# Interface edits in a minibinder against an ANTAR domain-containing protein

A phenylalanine flanked by small residues marks the largely helical site on the target, an ANTAR domain-containing protein from Actinomycetes. The binder is a 93-residue minibinder. All structures here are computed, and every gain or loss in binding is a prediction, not a measurement.

Target sequence: MESTFEAVRAEALFASTLQMSQSPADADVRAAVTMTLRGIGVQGCVARVATEFGDHPETASPRMHWALRMIHHAYAESCTPEVFNAPRAALA

Starting design: SEAEARRIIRRFRILEREFRRGIRRLRRAKRRRRGDDDDREIRRLIKELFEILRKMGRLLAKLRKRFGSDDAQRMASIIRVFLKVLFGIFPNV

Computed backbone of the complex, before any changes:
């Protein structure tokens, strides 16, 4: 599943300085992803995720679950309110 | 520098093989789980797999490559697969 894009974004959010306790808004999540990818790149994010899972698996696992949830919410491909509110053409 | 990159890639390939071997052992141990000795072995194998993953991440960080490096991209892809495998096996941590 999901897509390479979702994985890259979740890894970037995981590797960012954004904290779970901040309850960040979607715009903050997207900014953290952008800034982290700009700063250390895709390979840097993967490396940081791997070392964090190796060092602290007990905290890394819930952080990755959090990151996936936040990315899912912040990067919804379809406009959820429109799909939710009204039957539009086309989506099967 | 090129010699260092080749050494990093070689060590990464060794860790990749060790990880795959460890996953097979872990899955076998979980299927035959019979008591405290098997539970202790399962915990030990999980710890070893996370340590291998940490070493793989450190090697990727050392191979300073930007987007588009074939070796760094391959290493990142392998690590991502291994993370998904461990994430699916390591239930709630």
């Amino acid at each position: 599943m999901e897509s390479t894009f979702e994985a890259v974004r979740a890894e970037a959010l995981f590797a960012s300085t954004l904290q779970m306790s901040q309850s960040p808004a979607d715009a903050d999540v997207r900014a953290a992803v952008t800034m982290t990818l700009r700063g250390i790149g895709v390979q840097g994010c993967v490396a940081r995720v791997a070392t964090e899972f190796g060092d602290h698996p007990e905290t890394a696992s819930p952080r990755m679950h959090w990151a996936l949830r936040m990315i899912h919410h912040a990067y919804a491909e379809s406009c959820t309110p429109e799909v939710f509110n009204a039957p539009r053409a086309a989506l099967a | 520098s090129e010699a260092e990159a080749r050494r990093i890639i070689r060590r990464f390939r060794i860790l990749e093989r060790e990880f795959r071997r460890g996953i097979r052992r872990l899955r076998r141990a979980k299927r035959r789980r019979r008591g405290d000795d098997d539970d202790r072995e399962i915990r030990r194998l999980i710890k070893e797999l996370f340590e291998i993953l940490r070493k793989m991440g450190r090697l990727l960080a050392k191979l300073r490559k930007r987007f588009g490096s074939d070796d760094a991209q391959r290493m990142a892809s392998i690590i991502r697969v291994f993370l998904k495998v461990l994430f699916g096996i390591f239930p709630n941590v």

Initially, binder F50, L83 and F87 surround target F53, while binder R54 and R80 form salt bridges with target D55 and E11, respectively. Each mutant is made from the running best and compared with it.

## F50Y

F50Y is predicted to be strongly advantageous. In helix 2, the phenylalanine rests against target F53 and P57, whereas the tyrosine meets G54 and P57. The binder shifts, bringing its I79 onto target A50 and drawing its F87 away from target S61, M64 and H65. The added hydroxyl may favor this new seating, although no hydrogen bond accounts for it. This mutant becomes the running best.

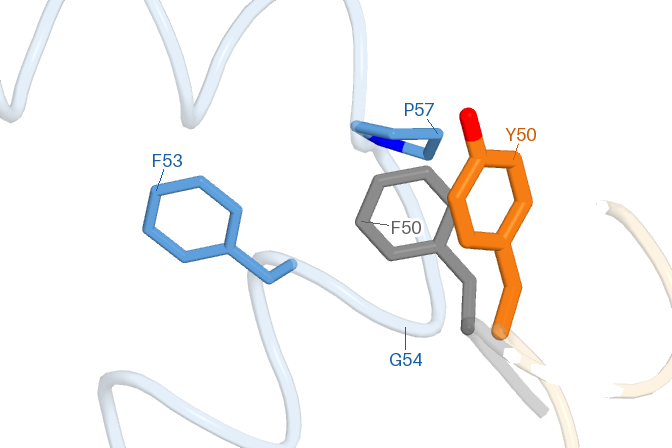
F50Y beside target F53, G54 and P57, with the old side chain gray, the new one orange and target residues blue. Each close-up shows one of several predicted models, with close polar atoms joined by dashes; a bond that most other predictions lack is treated as absent in the text.

## Q73D

The prediction for Q73D is damaging. This helix 3 glutamine now only grazes target Q43, and aspartate hydrogen-bonds to it. The bond may not repay the cost of drawing a charged group out of water.

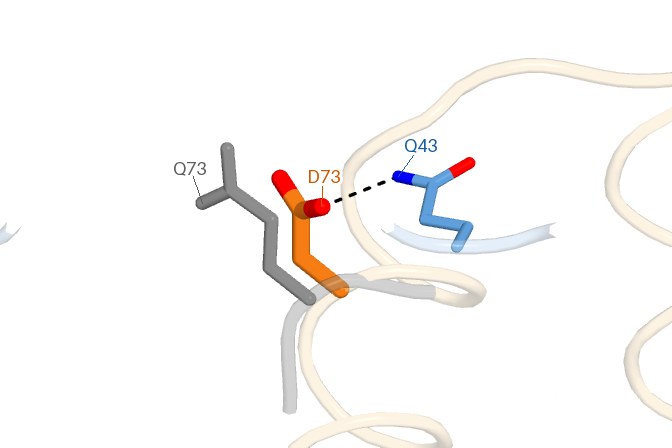
Q73D beside target Q43.

## L53Y

L53Y is expected to be severely damaging. The helix 2 leucine lies against target A50. Tyrosine also reaches target F53, but binder I79 loses its contact with A50, suggesting that the ring crowds neighboring packing.

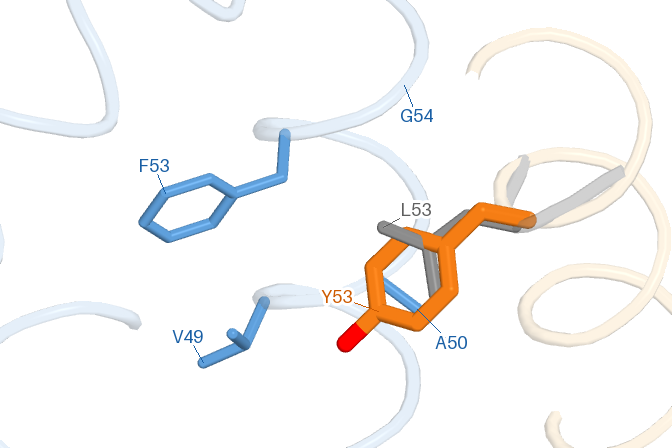
L53Y with target V49, A50, F53 and G54.

## L60M

Though conservative, L60M is predicted to be highly damaging. From helix 2, leucine fits against target Q43, V46 and A47, while the methionine mutant cannot be placed reliably. A branched side chain may suit this patch better than a long, flexible one.

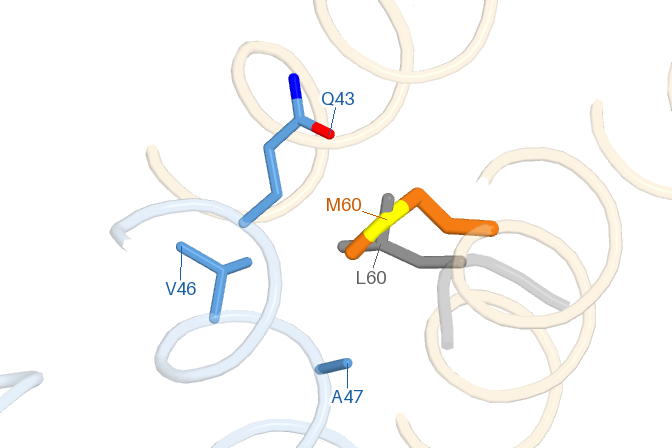
L60M with target Q43, V46 and A47.

## R54K+R64S+K84F

Together, R54K+R64S+K84F are predicted to be advantageous. In helix 2, K54 preserves the salt bridge to target D55 and leans on T51 instead of G54. Binder S64 only skims target Q43 and G44, giving up the arginine's packing and its hydrogen bond to the target I40 backbone. Position 84 in helix 3 has no stable contact before or after, and binder L53 gains target F53. No single edit can be credited, and all are carried forward.

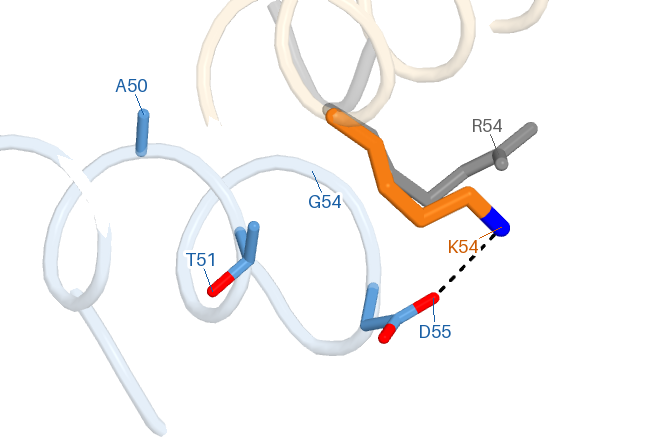
R54K with target A50, T51, G54 and D55.

## R25E+A61V+V85K+G88R

R25E+A61V+V85K+G88R is computed to be advantageous. Binder positions 25 (helix 1) and 85 (helix 3) make no lasting contact, position 61 (helix 2) still grazes target A47, and R88 (helix 3) brushes target E2.

The gain may come from an accompanying shift of the binder. Its R80 and F84 reach target A7, its Y50 moves from target G54 to F53, and its L53 loosens from target A50 and F53. These edits join the running best, in which binder F84 lies against target E2, A7, E11, M64 and L68.

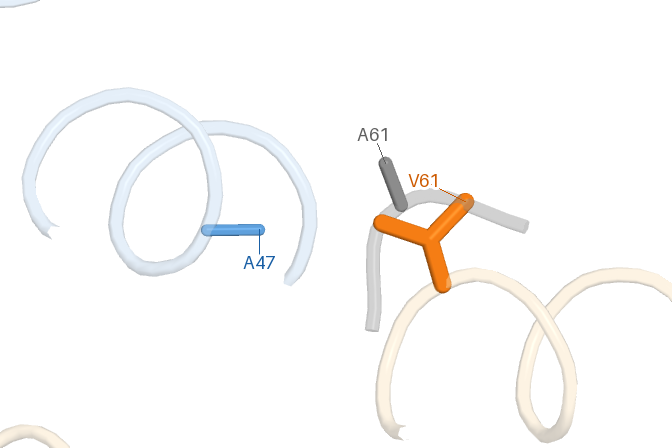
A61V beside target A47.

## K47A+R80K+R88H

A strongly damaging effect is predicted for K47A+R80K+R88H. In helix 3, K80 touches target E11 and V46 but lacks the arginine's salt bridge to E11 and contact with A7. Binder H88 grazes target L68 instead of E2, and position 47 in helix 2 remains unengaged. Binder L83 also loses target F53, and F84 loses target A7 and M64. The broken salt bridge is a plausible cause, though it is not isolated.

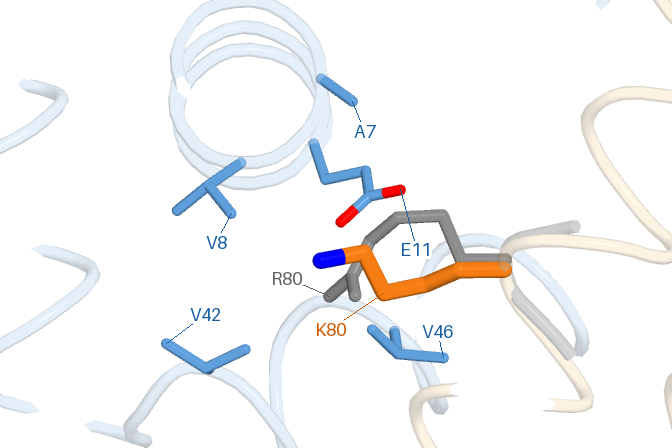
R80K with target A7, E11 and V46.

## Y50F+K54R+S64Y+A72Q

Y50F+K54R+S64Y+A72Q is predicted to be severely damaging. Binder F50 adds target P57, while R54 keeps the bridge to target D55 and trades T51 for a hydrogen bond to the G54 backbone. Binder Y64 loses the serine's hydrogen bond to target Q43, which position 72 in helix 3 still only brushes. Undoing F50Y may contribute, given its earlier effect alone.

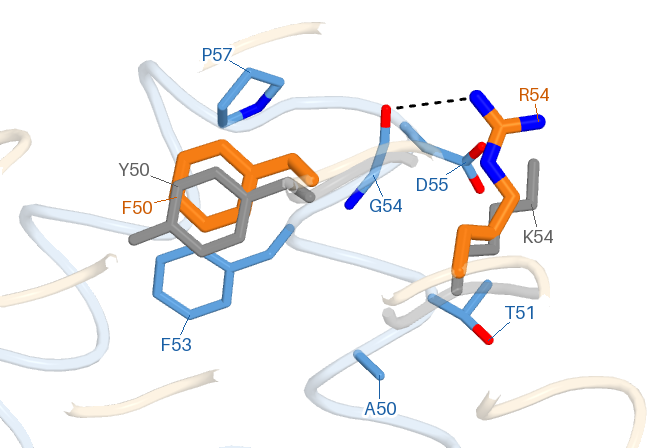
K54R and Y50F with target T51, F53, G54, D55 and P57.

## R27L+A29V+Q73E+F87A

For R27L+A29V+Q73E+F87A, the computed effect is highly damaging. Binder F87 in helix 3 spans target F53, S61, M64, H65 and L68, and alanine holds none of them. Neighboring F84 loses target A7, M64 and L68 as well. The helix 1 positions, 27 and 29, have no stable contacts, and E73 forfeits only a light touch on target Q43, so the missing ring is the likeliest cause.

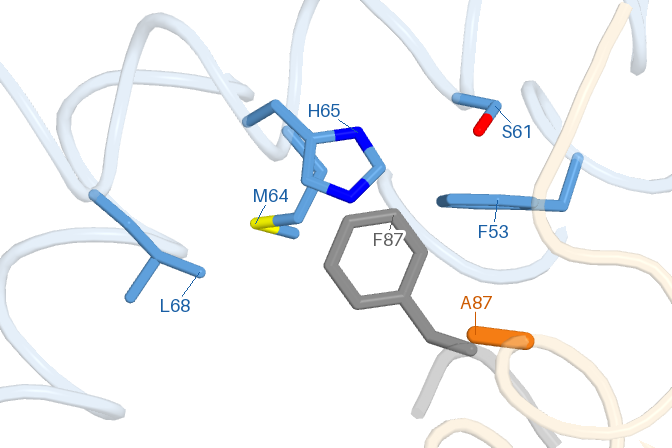
F87A with target F53, S61, M64, H65 and L68.

## F84Q+F87H+P91S

F84Q+F87H+P91S is expected to be damaging. Binder Q84 abandons the patch that phenylalanine covers. H87 retains most of the old ring's contacts, losing target L68 but hydrogen-bonding to S61. In the binder's terminal loop, S91 lacks the proline's backbone hydrogen bonds to target S61 and H65. The new polar contact apparently cannot offset these losses.

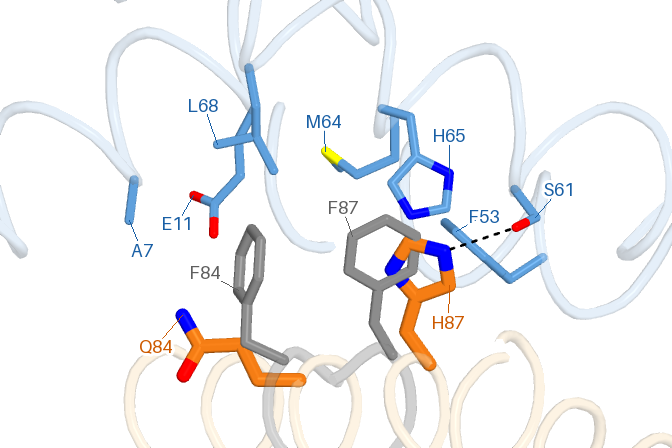
F87H and F84Q with target A7, E11, F53, S61, M64, H65 and L68.

## P91F

On its own, P91F is predicted to be damaging. The ring rests on target H65, but the loop's backbone hydrogen bonds to target S61 and H65 disappear. Binder L83 and F90 gain packing on target A50 and S61, respectively. Proline's rigidity may hold the backbone in a bonding geometry worth more than this extra contact.

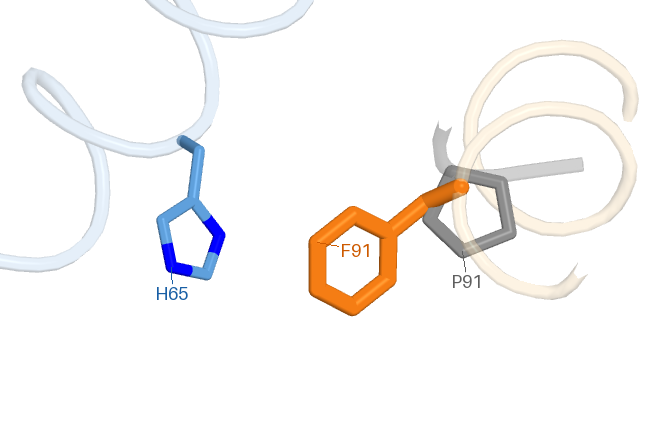
P91F beside target H65.

## A72G+Q73E+R88K

A72G+Q73E+R88K is predicted to be tolerated, with essentially no change. Binder positions 72 and 73 still skim target Q43, and K88 forms a salt bridge with target E2. That bridge may be worth little, or glycine's cost to the helix may cancel it. The edits are not carried forward.

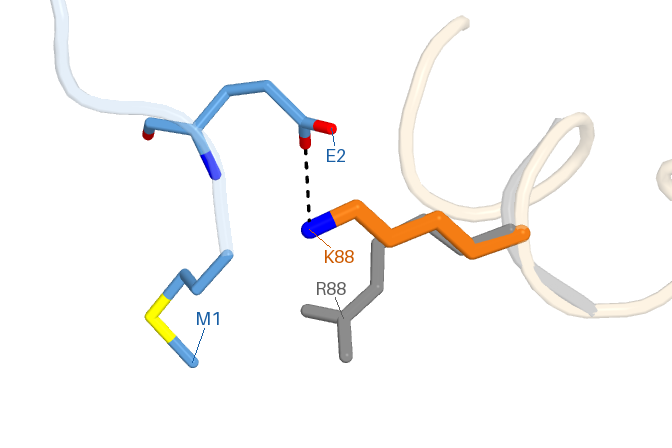
R88K with target M1 and E2.

## E51I+L53F+A72I+F84V

The modelled effect of E51I+L53F+A72I+F84V is strongly damaging. The binder's new F53 and I72 settle against target A50 and Q43, respectively, but I51 loses a faint contact with target G54, and V84 merely grazes target E2. Binder K54 also loses target T51, and L60 loses target Q43. Valine is probably too short to replace the ring, although the other edits may share the blame.

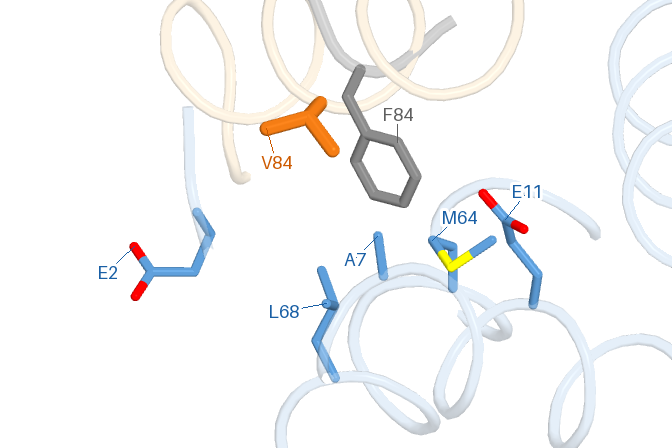
F84V with target E2, A7, E11, M64 and L68.

## K54H+I79V+F84I

K54H+I79V+F84I is predicted to be highly damaging. No reliable arrangement of the complex emerges, so new contacts cannot explain the result. A mostly neutral histidine would likely pair poorly with target D55, and the smaller helix 3 side chains may fall short of target V46 and the patch around M64.

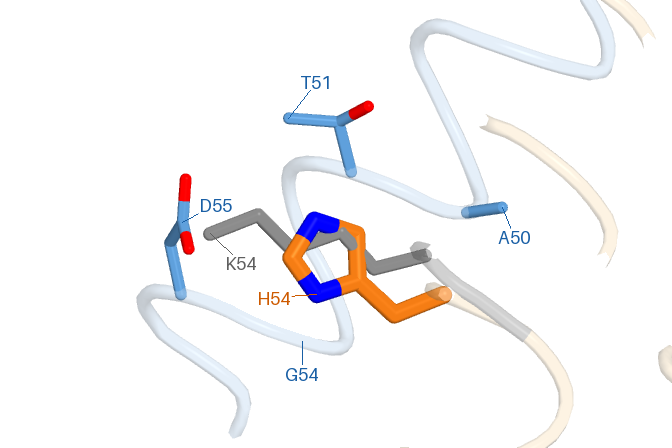
K54H with target A50, T51, G54 and D55.

## K47G+Q73N+F84I

A severely damaging outcome is computed for K47G+Q73N+F84I. Binder N73 hydrogen-bonds to target Q43 and A76 closes against it, but I84 keeps none of the ring's contacts. Hydrophobicity alone seems insufficient there. Glycine at position 47, which has no stable target contact, may also weaken helix 2.

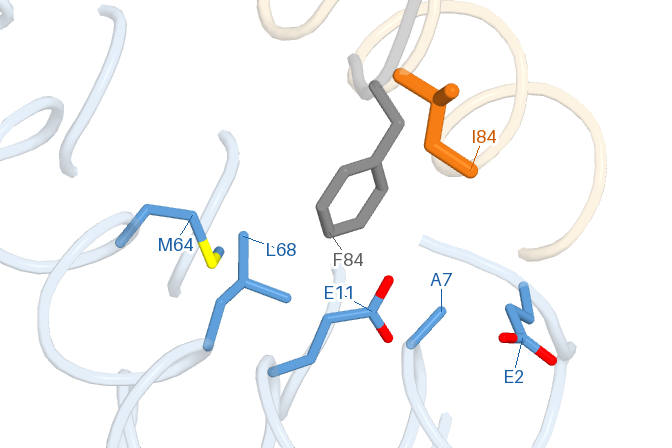
F84I with target E2, A7, E11, M64 and L68.

## E51P+A72H+I79A+R88L

E51P+A72H+I79A+R88L is expected to be strongly damaging. Binder H72 gains packing on target Q43 and L88 on target M1, but A79 scarcely reaches target V46, where isoleucine sits snugly. Binder P51 loses a light contact with target G54. Both a gap at position 79 and a proline within helix 2 could be costly.

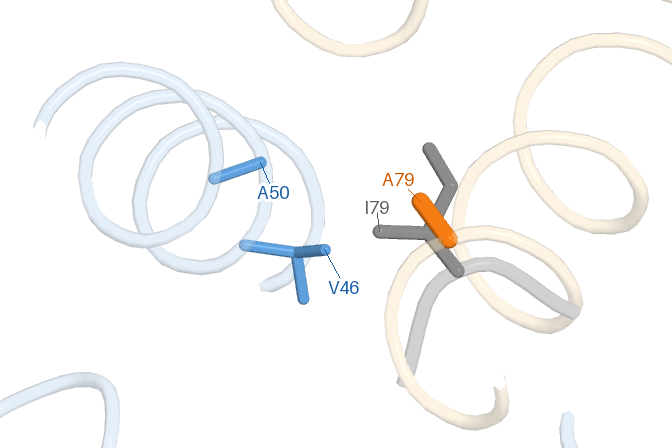
I79A with target V46 and A50.

## K47N+L53S+A76K

The prediction for K47N+L53S+A76K is highly damaging. Binder N47 brushes target P57, and S53, like the leucine, only grazes target A50. In helix 3, K76 presses on target V42, Q43 and V46, where alanine makes little contact. Binder R80 loses target A7, and L83 trades target F53 for A50, suggesting that the long lysine displaces the helix.

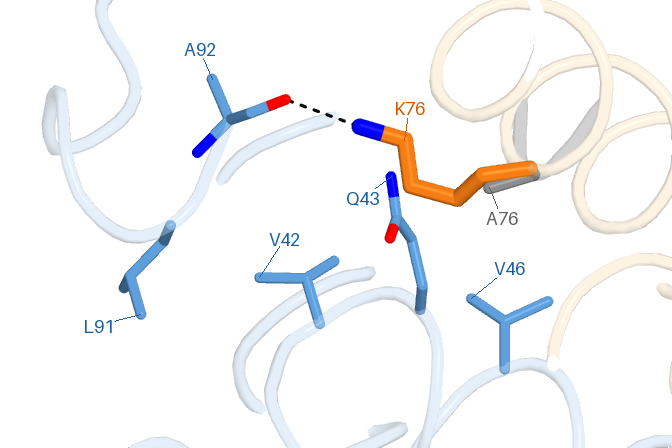
A76K with target V42, Q43 and V46.

## Final design

The best design overall is F50Y+R54K+R64S+K84F+R25E+A61V+V85K+G88R. It is predicted to bind far better than the start, with a confidently modelled interface.

Final sequence: SEAEARRIIRRFRILEREFRRGIRELRRAKRRRRGDDDDREIRRLIKELYEILKKMGRLLVKLSKRFGSDDAQRMASIIRVFLFKLFRIFPNV

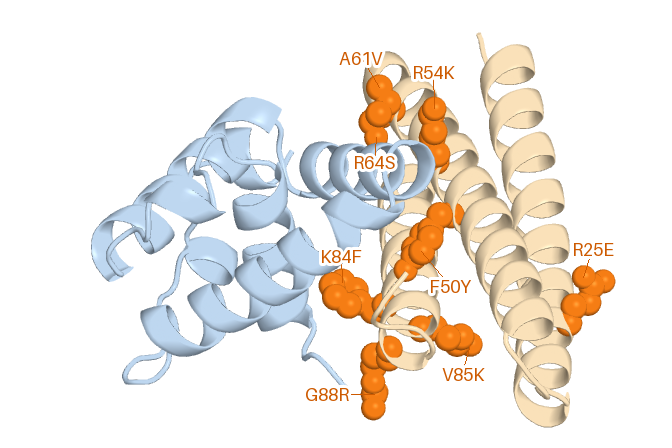
The final complex, with the target pale blue, the binder pale orange and side chains that differ from the start as orange spheres.

## What the target wants

The predictions favor a hydrophobic face on binder helix 3. Phenylalanines at 84 and 87 cover the surface around target M64 and L68, L83 meets target V49 and F53, and I79 meets target V46. On helix 2, single edits support tyrosine over phenylalanine at 50, beside target F53, and leucine over methionine at 60, beside target Q43.

Around this core, the favored design pairs binder K54 with target D55, R80 with target E11, and S64 with target Q43, while the backbone of binder P91 bonds to target S61 and H65. Apart from the proline, support for these residues and for the hydrophobic face comes from combined edits.

The predictions disfavor aspartate at binder position 73 and an aromatic ring at 53 or 91. Less directly, they argue against shrinking 79, 84 or 87, or placing lysine at 76 or 80. Added contacts with target Q43 repeatedly fail to bring a predicted gain, so preserving the existing packing appears to matter more than extending it.